A glutamate on a helix of aminoacrylate peracid reductase lies at the center of the site considered here, touched by all three CDR loops of a starting nanobody. Beside it, the target's strands present a patch of hydrophobic side chains. Every structure and binding effect described below is a computational prediction, not a measurement.

Target sequence: MIQGLHRFHVGDRLSEMAVFNGTVYLAGQVPDDASQDIRGQTRQVLAAIERLLGEAGTDKAHILMAQIFLADLADFDGMNDVWDDWVAPGDAPPRATVQARLARPEWRIEIVVTAAISAGA

Starting nanobody sequence: EVQLVESGGGLVQPGGSLRLSCAASGFPIDKAVMSWVRQAPGKGLEWIGRILLLGKAQYNPSLKSLVTISRDNSKNTLYLQMNSLRAEDTATYYCARDSYPRGKGSGGGLEYWGQGTTVTVSS

A model of the two together, with the target as the first chain:
């Protein structure tokens, strides 16, 4: 079991990842290129999540909870088109999706994820 | 400034063992995913393996029984232990930070390549 608190990708304001007691906590992920539509923004956010989880030795099949924030609920179907294609078959995570005004007006989506570190993976 | 310097290469006989080192500066070695790759003369790059943030290693399946990747955080150094060396293991060996691809057109997941260290397996 991983002991103690470990932080990764630490900037001045936040860490992209913290690991404690075998659980990975990711900072909220937002698109790097916010000029894309909801589908493009969602792909970028999910790719970032998958990369960070892989760096910790886990994957999307071990997500414990996903909190999705949409700037506009009209984007719900477009986000789900990408999400549904991305989800590990049989291992869809617990998820909540709500509307929220995000910290930058060009961001359409932000996703916060926690995940278990796979003992057998 | 991020730098990676490989060392420990040389001439070794078939069946021998060798440990390569990759000294990192400009960042703590345990705060990045690190990879070893090699390039035999006249061939493309071959990925050997990587060490993840929490210390778990992943290996190219064809090399898994022959190599071990480790790190020593107090020396900020990555290691590649190679055993039962064969002529086909003759190559230049590189370490690189493995940043996993981000976005389209990122150019892959390896960055800050060292100069390489050459291993020659010959009798």
């Amino acid at each position: 079991m991983i002991q103690g608190l470990h932080r990764f990708h630490v900037g001045d304001r936040l860490s992209e990842m913290a690991v404690f007691n075998g659980t990975v906590y990711l900072a909220g992920q937002v698109p790097d290129d916010a000029s894309q539509d909801i589908r493009g923004q969602t792909r970028q956010v999910l790719a970032a999540i998958e990369r960070l989880l892989g760096e910790a030795g886990t994957d999307k099949a071990h997500i414990l909870m996903a909190q999705i924030f949409l700037a506009d609920l009209a984007d719900f179907d477009g986000m789900n088109d990408v999400w549904d294609d991305w989800v590990a078959p049989g291992d869809a995570p617990p998820r909540a999706t709500v509307q929220a005004r995000l910290a930058r007006p060009e961001w359409r989506i932000e996703i916060v994820v926690t995940a278990a570190i796979s003992a057998g993976a | 400034e991020v730098q990676l310097v490989e060392s420990g290469g040389g001439l070794v006989q078939p069946g021998g063992s060798l440990r390569l080192s990759c000294a990192a500066s400009g960042f703590p070695i345990d705060k990045a995913v690190m990879s070893w790759v090699r390039q035999a003369p006249g061939k493309g790059l071959e990925w050997i393996g990587r060490i993840l943030l929490l210390g778990k290693a992943q290996y190219n399946p064809s090399l898994k029984s022959l190599v071990t990747i480790s790190r020593d955080n107090s020396k900020n150094t990555l290691y590649l232990q190679m055993n039962s060396l064969r002529a086909e293991d003759t190559a230049t060996y590189y370490c690189a930070r493995d940043s996993y691809p981000r976005g389209k057109g990122s150019g892959g997941g390896l960055e800050y390549w060292g100069q390489g260290t050459t291993v020659t397996v010959s009798s």

Residues are numbered sequentially along each chain, not by an antibody scheme. At the start, the binder's Val33, Leu53 and Tyr100 lie against that glutamate, Glu55, while its Lys31, Leu53 and Leu54 gather around target Phe8. Each step mutates the template, meaning the best design so far.

## Step 1: S99Q

Binder Ser99 in CDR3 only grazes target Arg51 and Glu55, and S99Q gives it a longer polar side chain. The predicted effect is to reduce binding, so the template stays. No reliable pose emerges to explain the loss, though glutamine may need more room than this spot offers.

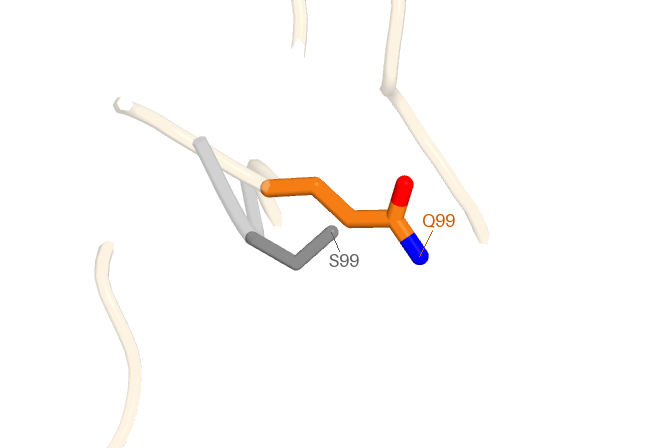
S99Q, with the old side chain in gray and the new in orange; target residues, blue in these close-ups, are too distant to appear here. Throughout, dashed lines are the polar contacts of just the one model drawn; the discussion ignores those that don't recur across predictions.

## Step 2: L52G+A57V

Both mutations fall in CDR2, where binder Leu52 brushes target Gly54, Glu55 and Gly57, and binder Ala57 has no lasting contact. The model reports greatly impaired binding, and the pair is dropped. The variant has no dependable placement, and this step alone cannot divide the blame between the mutations.

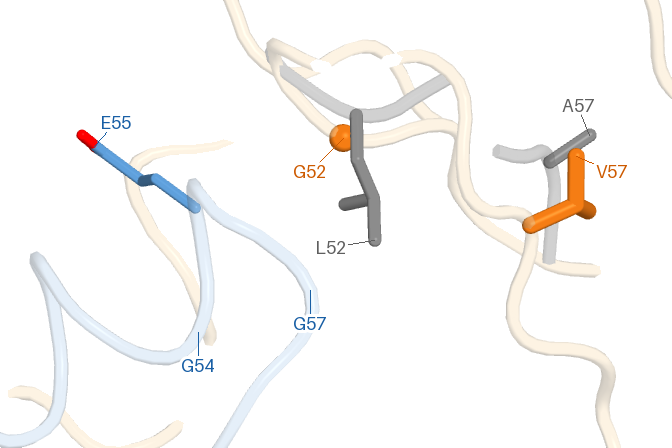
L52G+A57V, with target Gly54, Glu55 and Gly57.

## Step 3: S99D

S99D puts a carboxylate on the binder where serine lightly touches target Arg51 and Glu55. With this mutation, the nanobody is expected to bind less strongly, so serine stays. The pose is uncertain. Aspartate might in principle pair with the arginine, but repulsion from the glutamate or a disturbed loop could outweigh that.

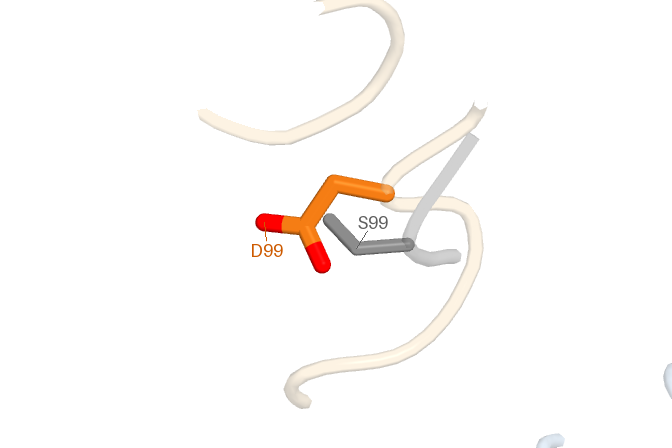
S99D, with no target residue near enough to show.

## Step 4: L52M+S99I

Binder Leu52 becomes a flexible methionine and Ser99 a branched, nonpolar isoleucine. Both original residues only skim the target around Glu55. Relative to the template, the pair is predicted to strongly disfavor complex formation and is discarded. No convincing complex forms in the model, and either mutation could be distorting its loop.

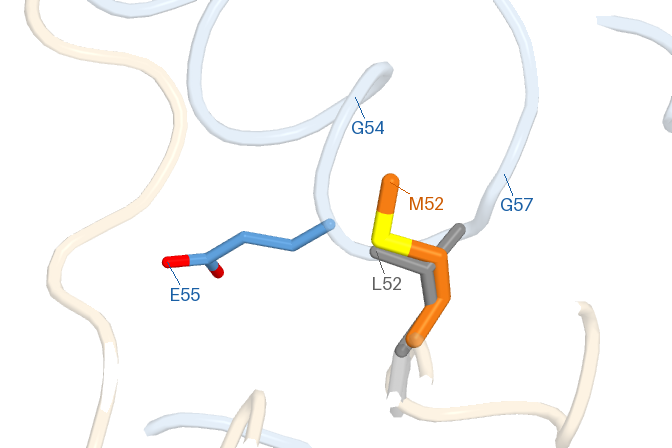
L52M, with target Gly54, Glu55 and Gly57.

## Step 5: L53I

Binder Leu53 in CDR2 nestles against target Phe8, Met17 and Glu55, and shares a backbone-to-backbone hydrogen bond with Glu55. What L53I does to computed binding is reduce it sharply, so leucine remains. The variant finds no clear pose. Isoleucine is the same size but branches closer to the backbone, which may spoil both the packing and the hydrogen bond.

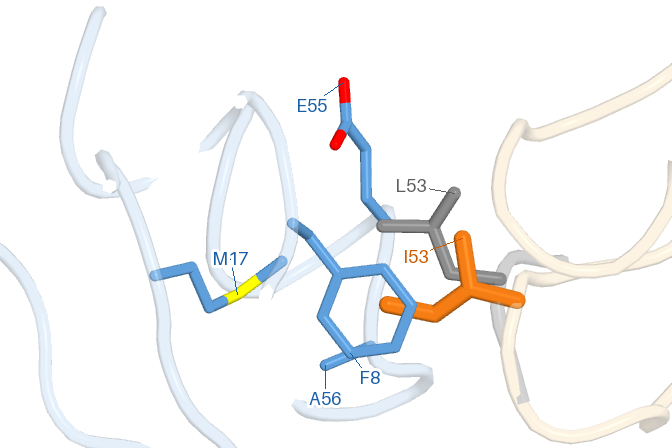
L53I, with target Phe8, Met17, Glu55 and Ala56.

## Step 6: L53M

L53M offers an unbranched side chain where the binder's leucine meets target Phe8, Met17 and Glu55. The model again returns severely impaired binding, and the template is unchanged. No trustworthy contacts can be read. Taken with the isoleucine result, this suggests that the position needs leucine's shape as well as its hydrophobicity.

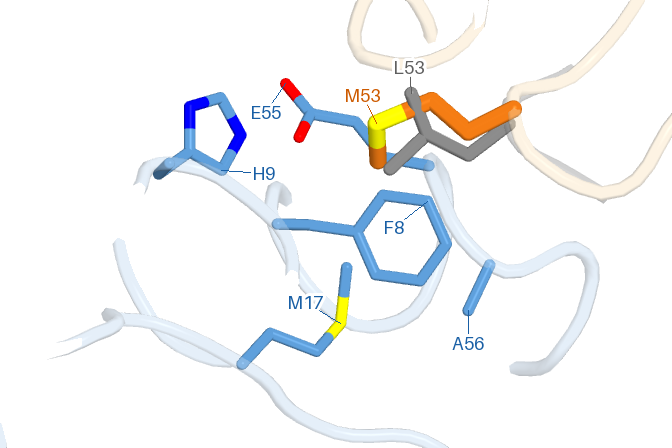
L53M, with target Phe8, His9, Met17, Glu55 and Ala56.

## Step 7: L52D

L52D places a negative charge where binder Leu52 grazes target Gly54, Glu55 and Gly57. So mutated, the nanobody is predicted to bind far less strongly, and the change is rejected. Its placement is unresolved. Losing the leucine's nonpolar bulk may be costly, and an acid near target Glu55 could add repulsion.

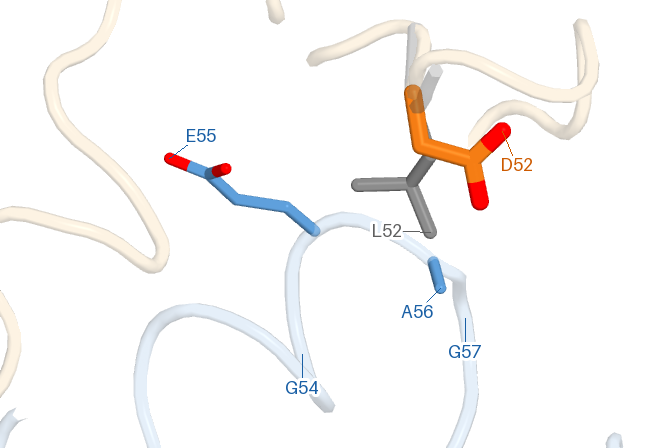
L52D laid onto the template's pose, with target Gly54, Glu55, Ala56 and Gly57.

## Step 8: L52G

L52G, now alone, removes the binder side chain that skims target Gly54, Glu55 and Gly57. In the model it seems to strongly disfavor complex formation, so Leu52 is retained. No stable placement is found, and the loss evidently does not require A57V. A residue with little direct contact can still matter, perhaps by holding CDR2 in shape.

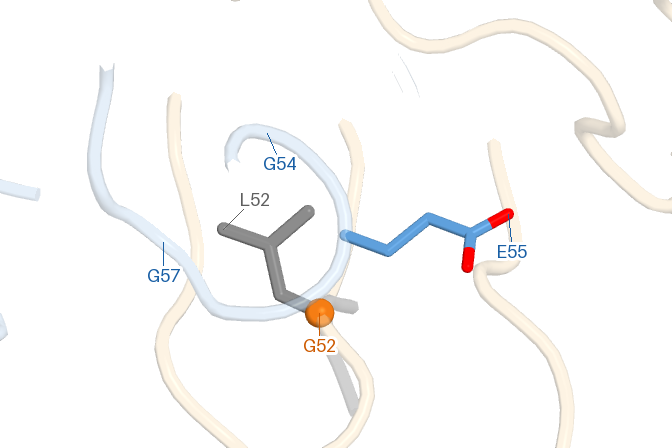
L52G, with target Gly54, Glu55 and Gly57.

## Step 9: G105P

Binder Gly105 in CDR3 makes no persistent contact with the target, and G105P swaps the most flexible residue for the most constrained. The predicted effect is to improve binding, and this variant becomes the template.

Proline makes no steady contact either, and binder Arg102 stops resting against target Arg51. The contacts do not readily explain the gain. Proline may restrict CDR3 to shapes that suit the target, and separating the positively charged arginines might also help.

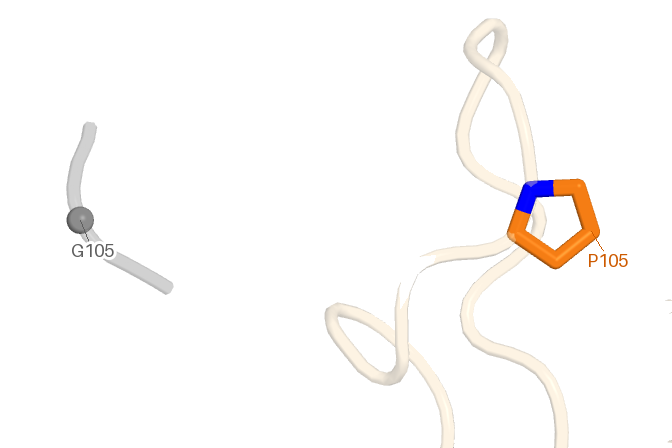
G105P, with the old binder laid onto the new pose and no target residue close enough to draw.

## Step 10: L53K+S99N

L53K brings a charge to the binder position that meets target Phe8, Met17 and Glu55. S99N alters a serine that now has no regular target contact. The model reports heavily impaired binding, and neither mutation is kept. There is no credible pose. Burying lysine against nonpolar residues is a plausible cost, but its effect cannot be separated from the asparagine's.

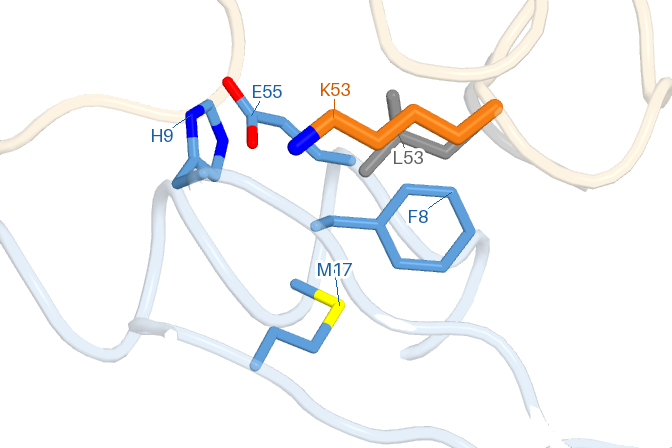
L53K laid onto the template's pose, with target Phe8, His9, Met17 and Glu55.

## Step 11: L52D

L52D is now made in the Pro105 template, where binder Leu52 still brushes target Gly54, Glu55 and Gly57. The mutant is expected to bind much less strongly and is set aside. It again lacks a well-defined pose, so the proline in CDR3 apparently cannot compensate for this change in CDR2.

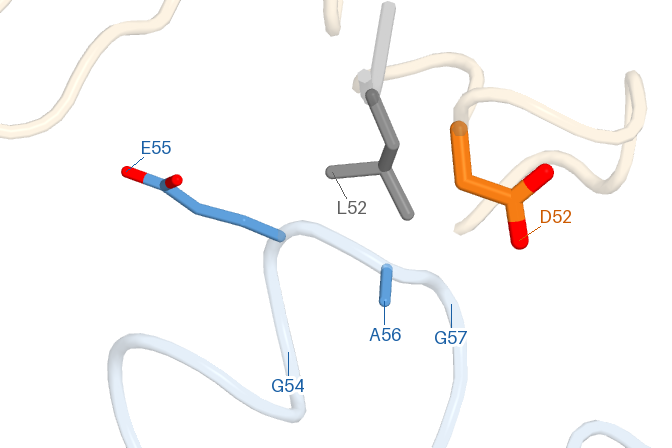
L52D, with target Gly54, Glu55, Ala56 and Gly57.

## Step 12: L54F

Binder Leu54 in CDR2 rests on target Phe8, Val19 and Ala56 in this template, and L54F replaces it with an aromatic residue. The mutation is predicted to favor complex formation, and it joins Pro105 in the template.

Phe54 keeps the leucine's partners and also reaches target Ile2, His6 and Ile117. The broad, flat ring probably covers this largely hydrophobic patch more completely, shielding more of it from water.

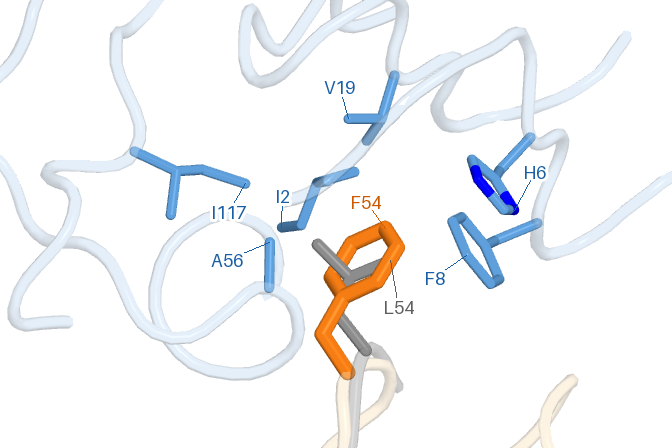
L54F, with target Ile2, His6, Phe8, Val19, Ala56 and Ile117.

## Step 13: F54L+Y100L

Two aromatic binder residues become leucines. Phe54 covers the patch around target Phe8, while Tyr100 in CDR3 now hydrogen-bonds to target Gln29 and leans on the target's Arg51 and Leu52. What the pair does to modelled binding is reduce it, so both rings stay.

The pose shifts. Binder Leu54 reaches only target Ile2, Phe8 and Val19, and binder Leu100 settles on target Gly54 and Glu55. Binder Leu52 loses its packing against target Glu55, and binder Arg102 loses a salt bridge that the template makes with target Glu16. Either missing ring could contribute.

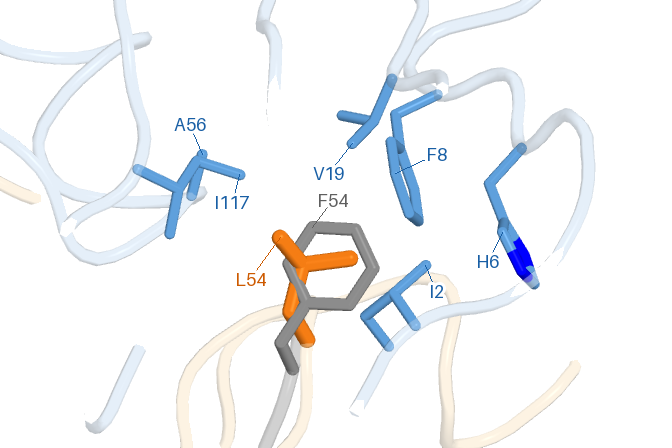
F54L, with target Ile2, His6, Phe8, Val19, Ala56 and Ile117.

## Step 14: P105G

P105G restores glycine in place of binder Pro105, which has no sustained target contact. The model indicates impaired binding, and proline is kept. Glycine does not engage the target either. This mirrors step 9, now with Phe54 present, and supports an indirect role for proline through loop shape.

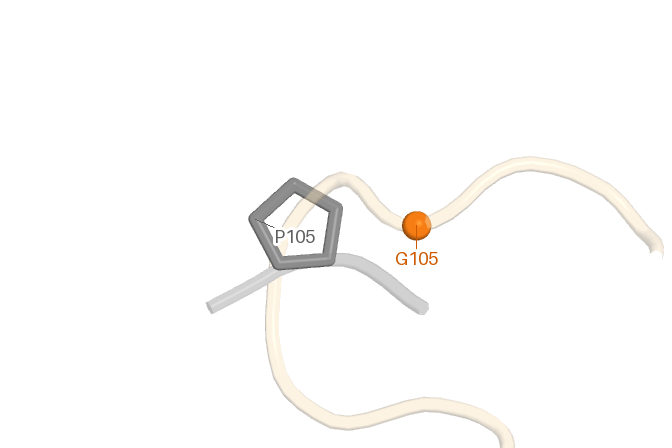
P105G, with the old binder laid onto the new pose and no target residue in range.

## Step 15: F54N

F54N puts a small polar amide where the binder's ring contacts target Ile2, His6, Phe8, Val19, Ala56 and Ile117. With it, the nanobody is predicted to bind far less strongly, so Phe54 remains. The model cannot place the variant with confidence. Asparagine probably covers little of the patch and finds few partners there for its hydrogen-bonding groups.

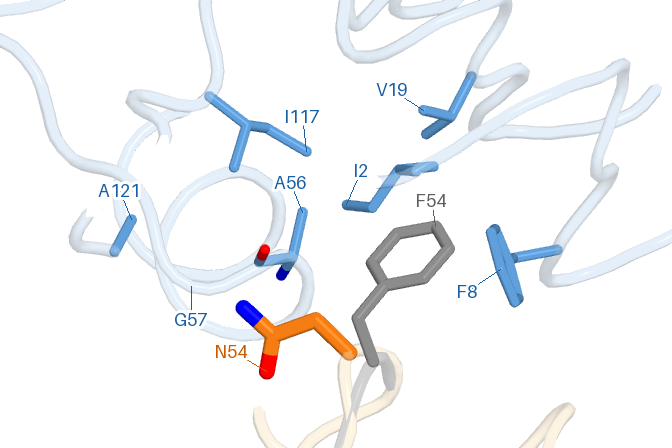
F54N laid onto the template's pose, with target residues including Ile2, Phe8, Val19, Ala56 and Ile117.

## Step 16: L52I

Binder Leu52 sits against target Glu55 in the current template, and L52I moves its branch point. Relative to the template, this seems in the model to disfavor complex formation, and it is not adopted.

Isoleucine still touches Glu55, but binder Lys31 loses its hydrogen bond to the backbone of target Arg7, and binder Phe54 loses contact with target Ile117. A small change of shape here appears to alter how other parts of the binder sit.

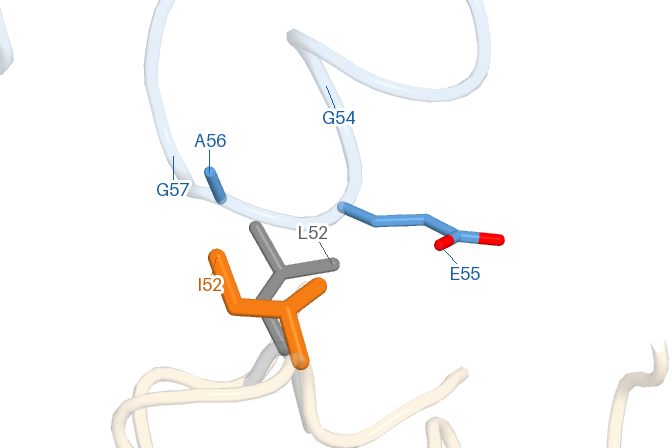
L52I, with target Gly54, Glu55, Ala56 and Gly57.

## Step 17: D98E+P101E

Binder Asp98 and Pro101, both in CDR3 and neither in steady contact with the target, become glutamates. The model reports improved binding, and both mutations enter the template.

Glu101 only grazes target Arg51, and Glu98 comes near the like charge of target Glu55, which is normally unfavorable. The clearer gains are among their neighbors. Binder Ser99 makes a backbone hydrogen bond to target Arg51, binder Tyr100 hydrogen-bonds to target Glu16, and binder Lys104 forms a salt bridge with target Asp32. The pair likely lets CDR3 settle into a better fit, though neither mutation can be credited alone.

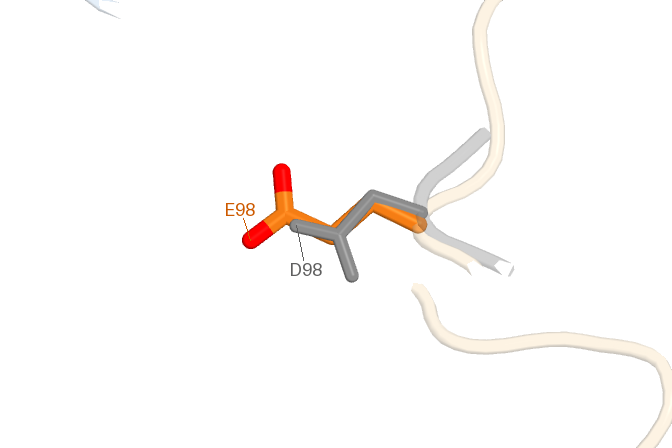
D98E, with no target residue near enough to show.

## Step 18: F54L

F54L, this time alone, shrinks the binder side chain that spans target Ile2, His6, Phe8, Val19, Ala56 and Ile117. The mutant is expected to bind less strongly, and the template stands. Leucine loses Ile2 and His6 while keeping the others. In line with step 12, the ring's advantage seems to be its reach across the patch.

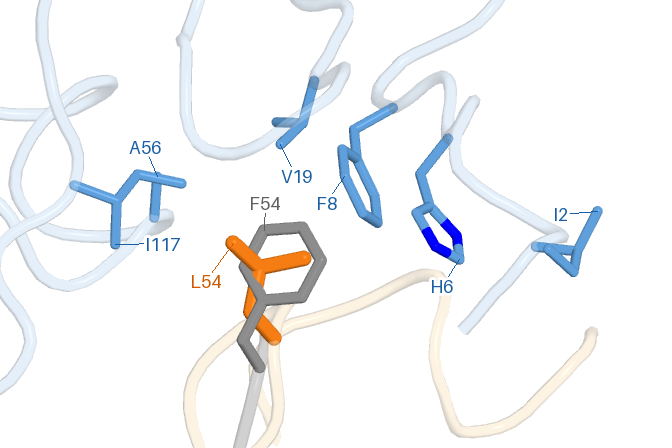
F54L, with target Ile2, His6, Phe8, Val19, Ala56 and Ile117.

## The resulting design

The best design carries L54F+D98E+P101E+G105P. It is predicted to bind far better than the starting nanobody, and its interface is modelled with confidence.

Final sequence: EVQLVESGGGLVQPGGSLRLSCAASGFPIDKAVMSWVRQAPGKGLEWIGRILLFGKAQYNPSLKSLVTISRDNSKNTLYLQMNSLRAEDTATYYCARESYERGKPSGGGLEYWGQGTTVTVSS

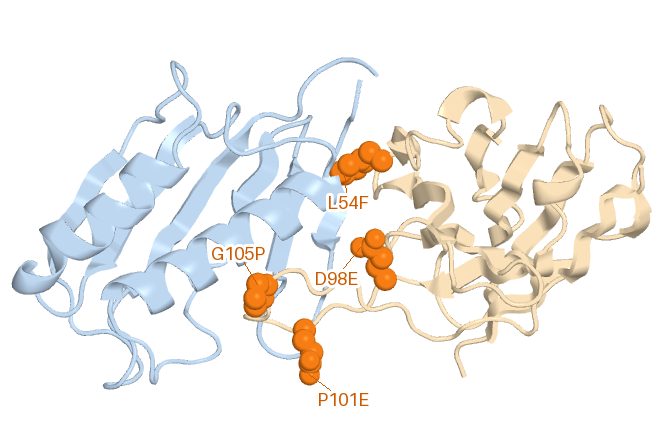
The whole final complex, with the target in pale blue, the binder in pale orange and the side chains that differ from the start as orange spheres.

## What this target wants

The predictions favor a closely fitted hydrophobic CDR2. Binder position 54 does best with phenylalanine spread over the patch around target Phe8 and Val19, less well with leucine and far less well with asparagine. Position 53 favors leucine, lodged against target Phe8 and Met17 with its backbone bonded to target Glu55. Position 52 also favors leucine, despite its modest contact. In CDR1, the unmutated Lys31 meets target Arg7 and Phe8, and Val33 meets target Glu55.

In CDR3, the favored design makes polar contacts: Tyr100 and Arg102 with target Glu16, Lys104 with target Asp32, and Ser99 with target Arg51. Proline at 105 and the glutamate pair at 98 and 101 appear to help mostly indirectly.

The predictions argue against replacing binder Leu52 or Leu53, even with isoleucine, and against glutamine or aspartate at 99, glycine at 105, and a smaller or polar side chain at 54.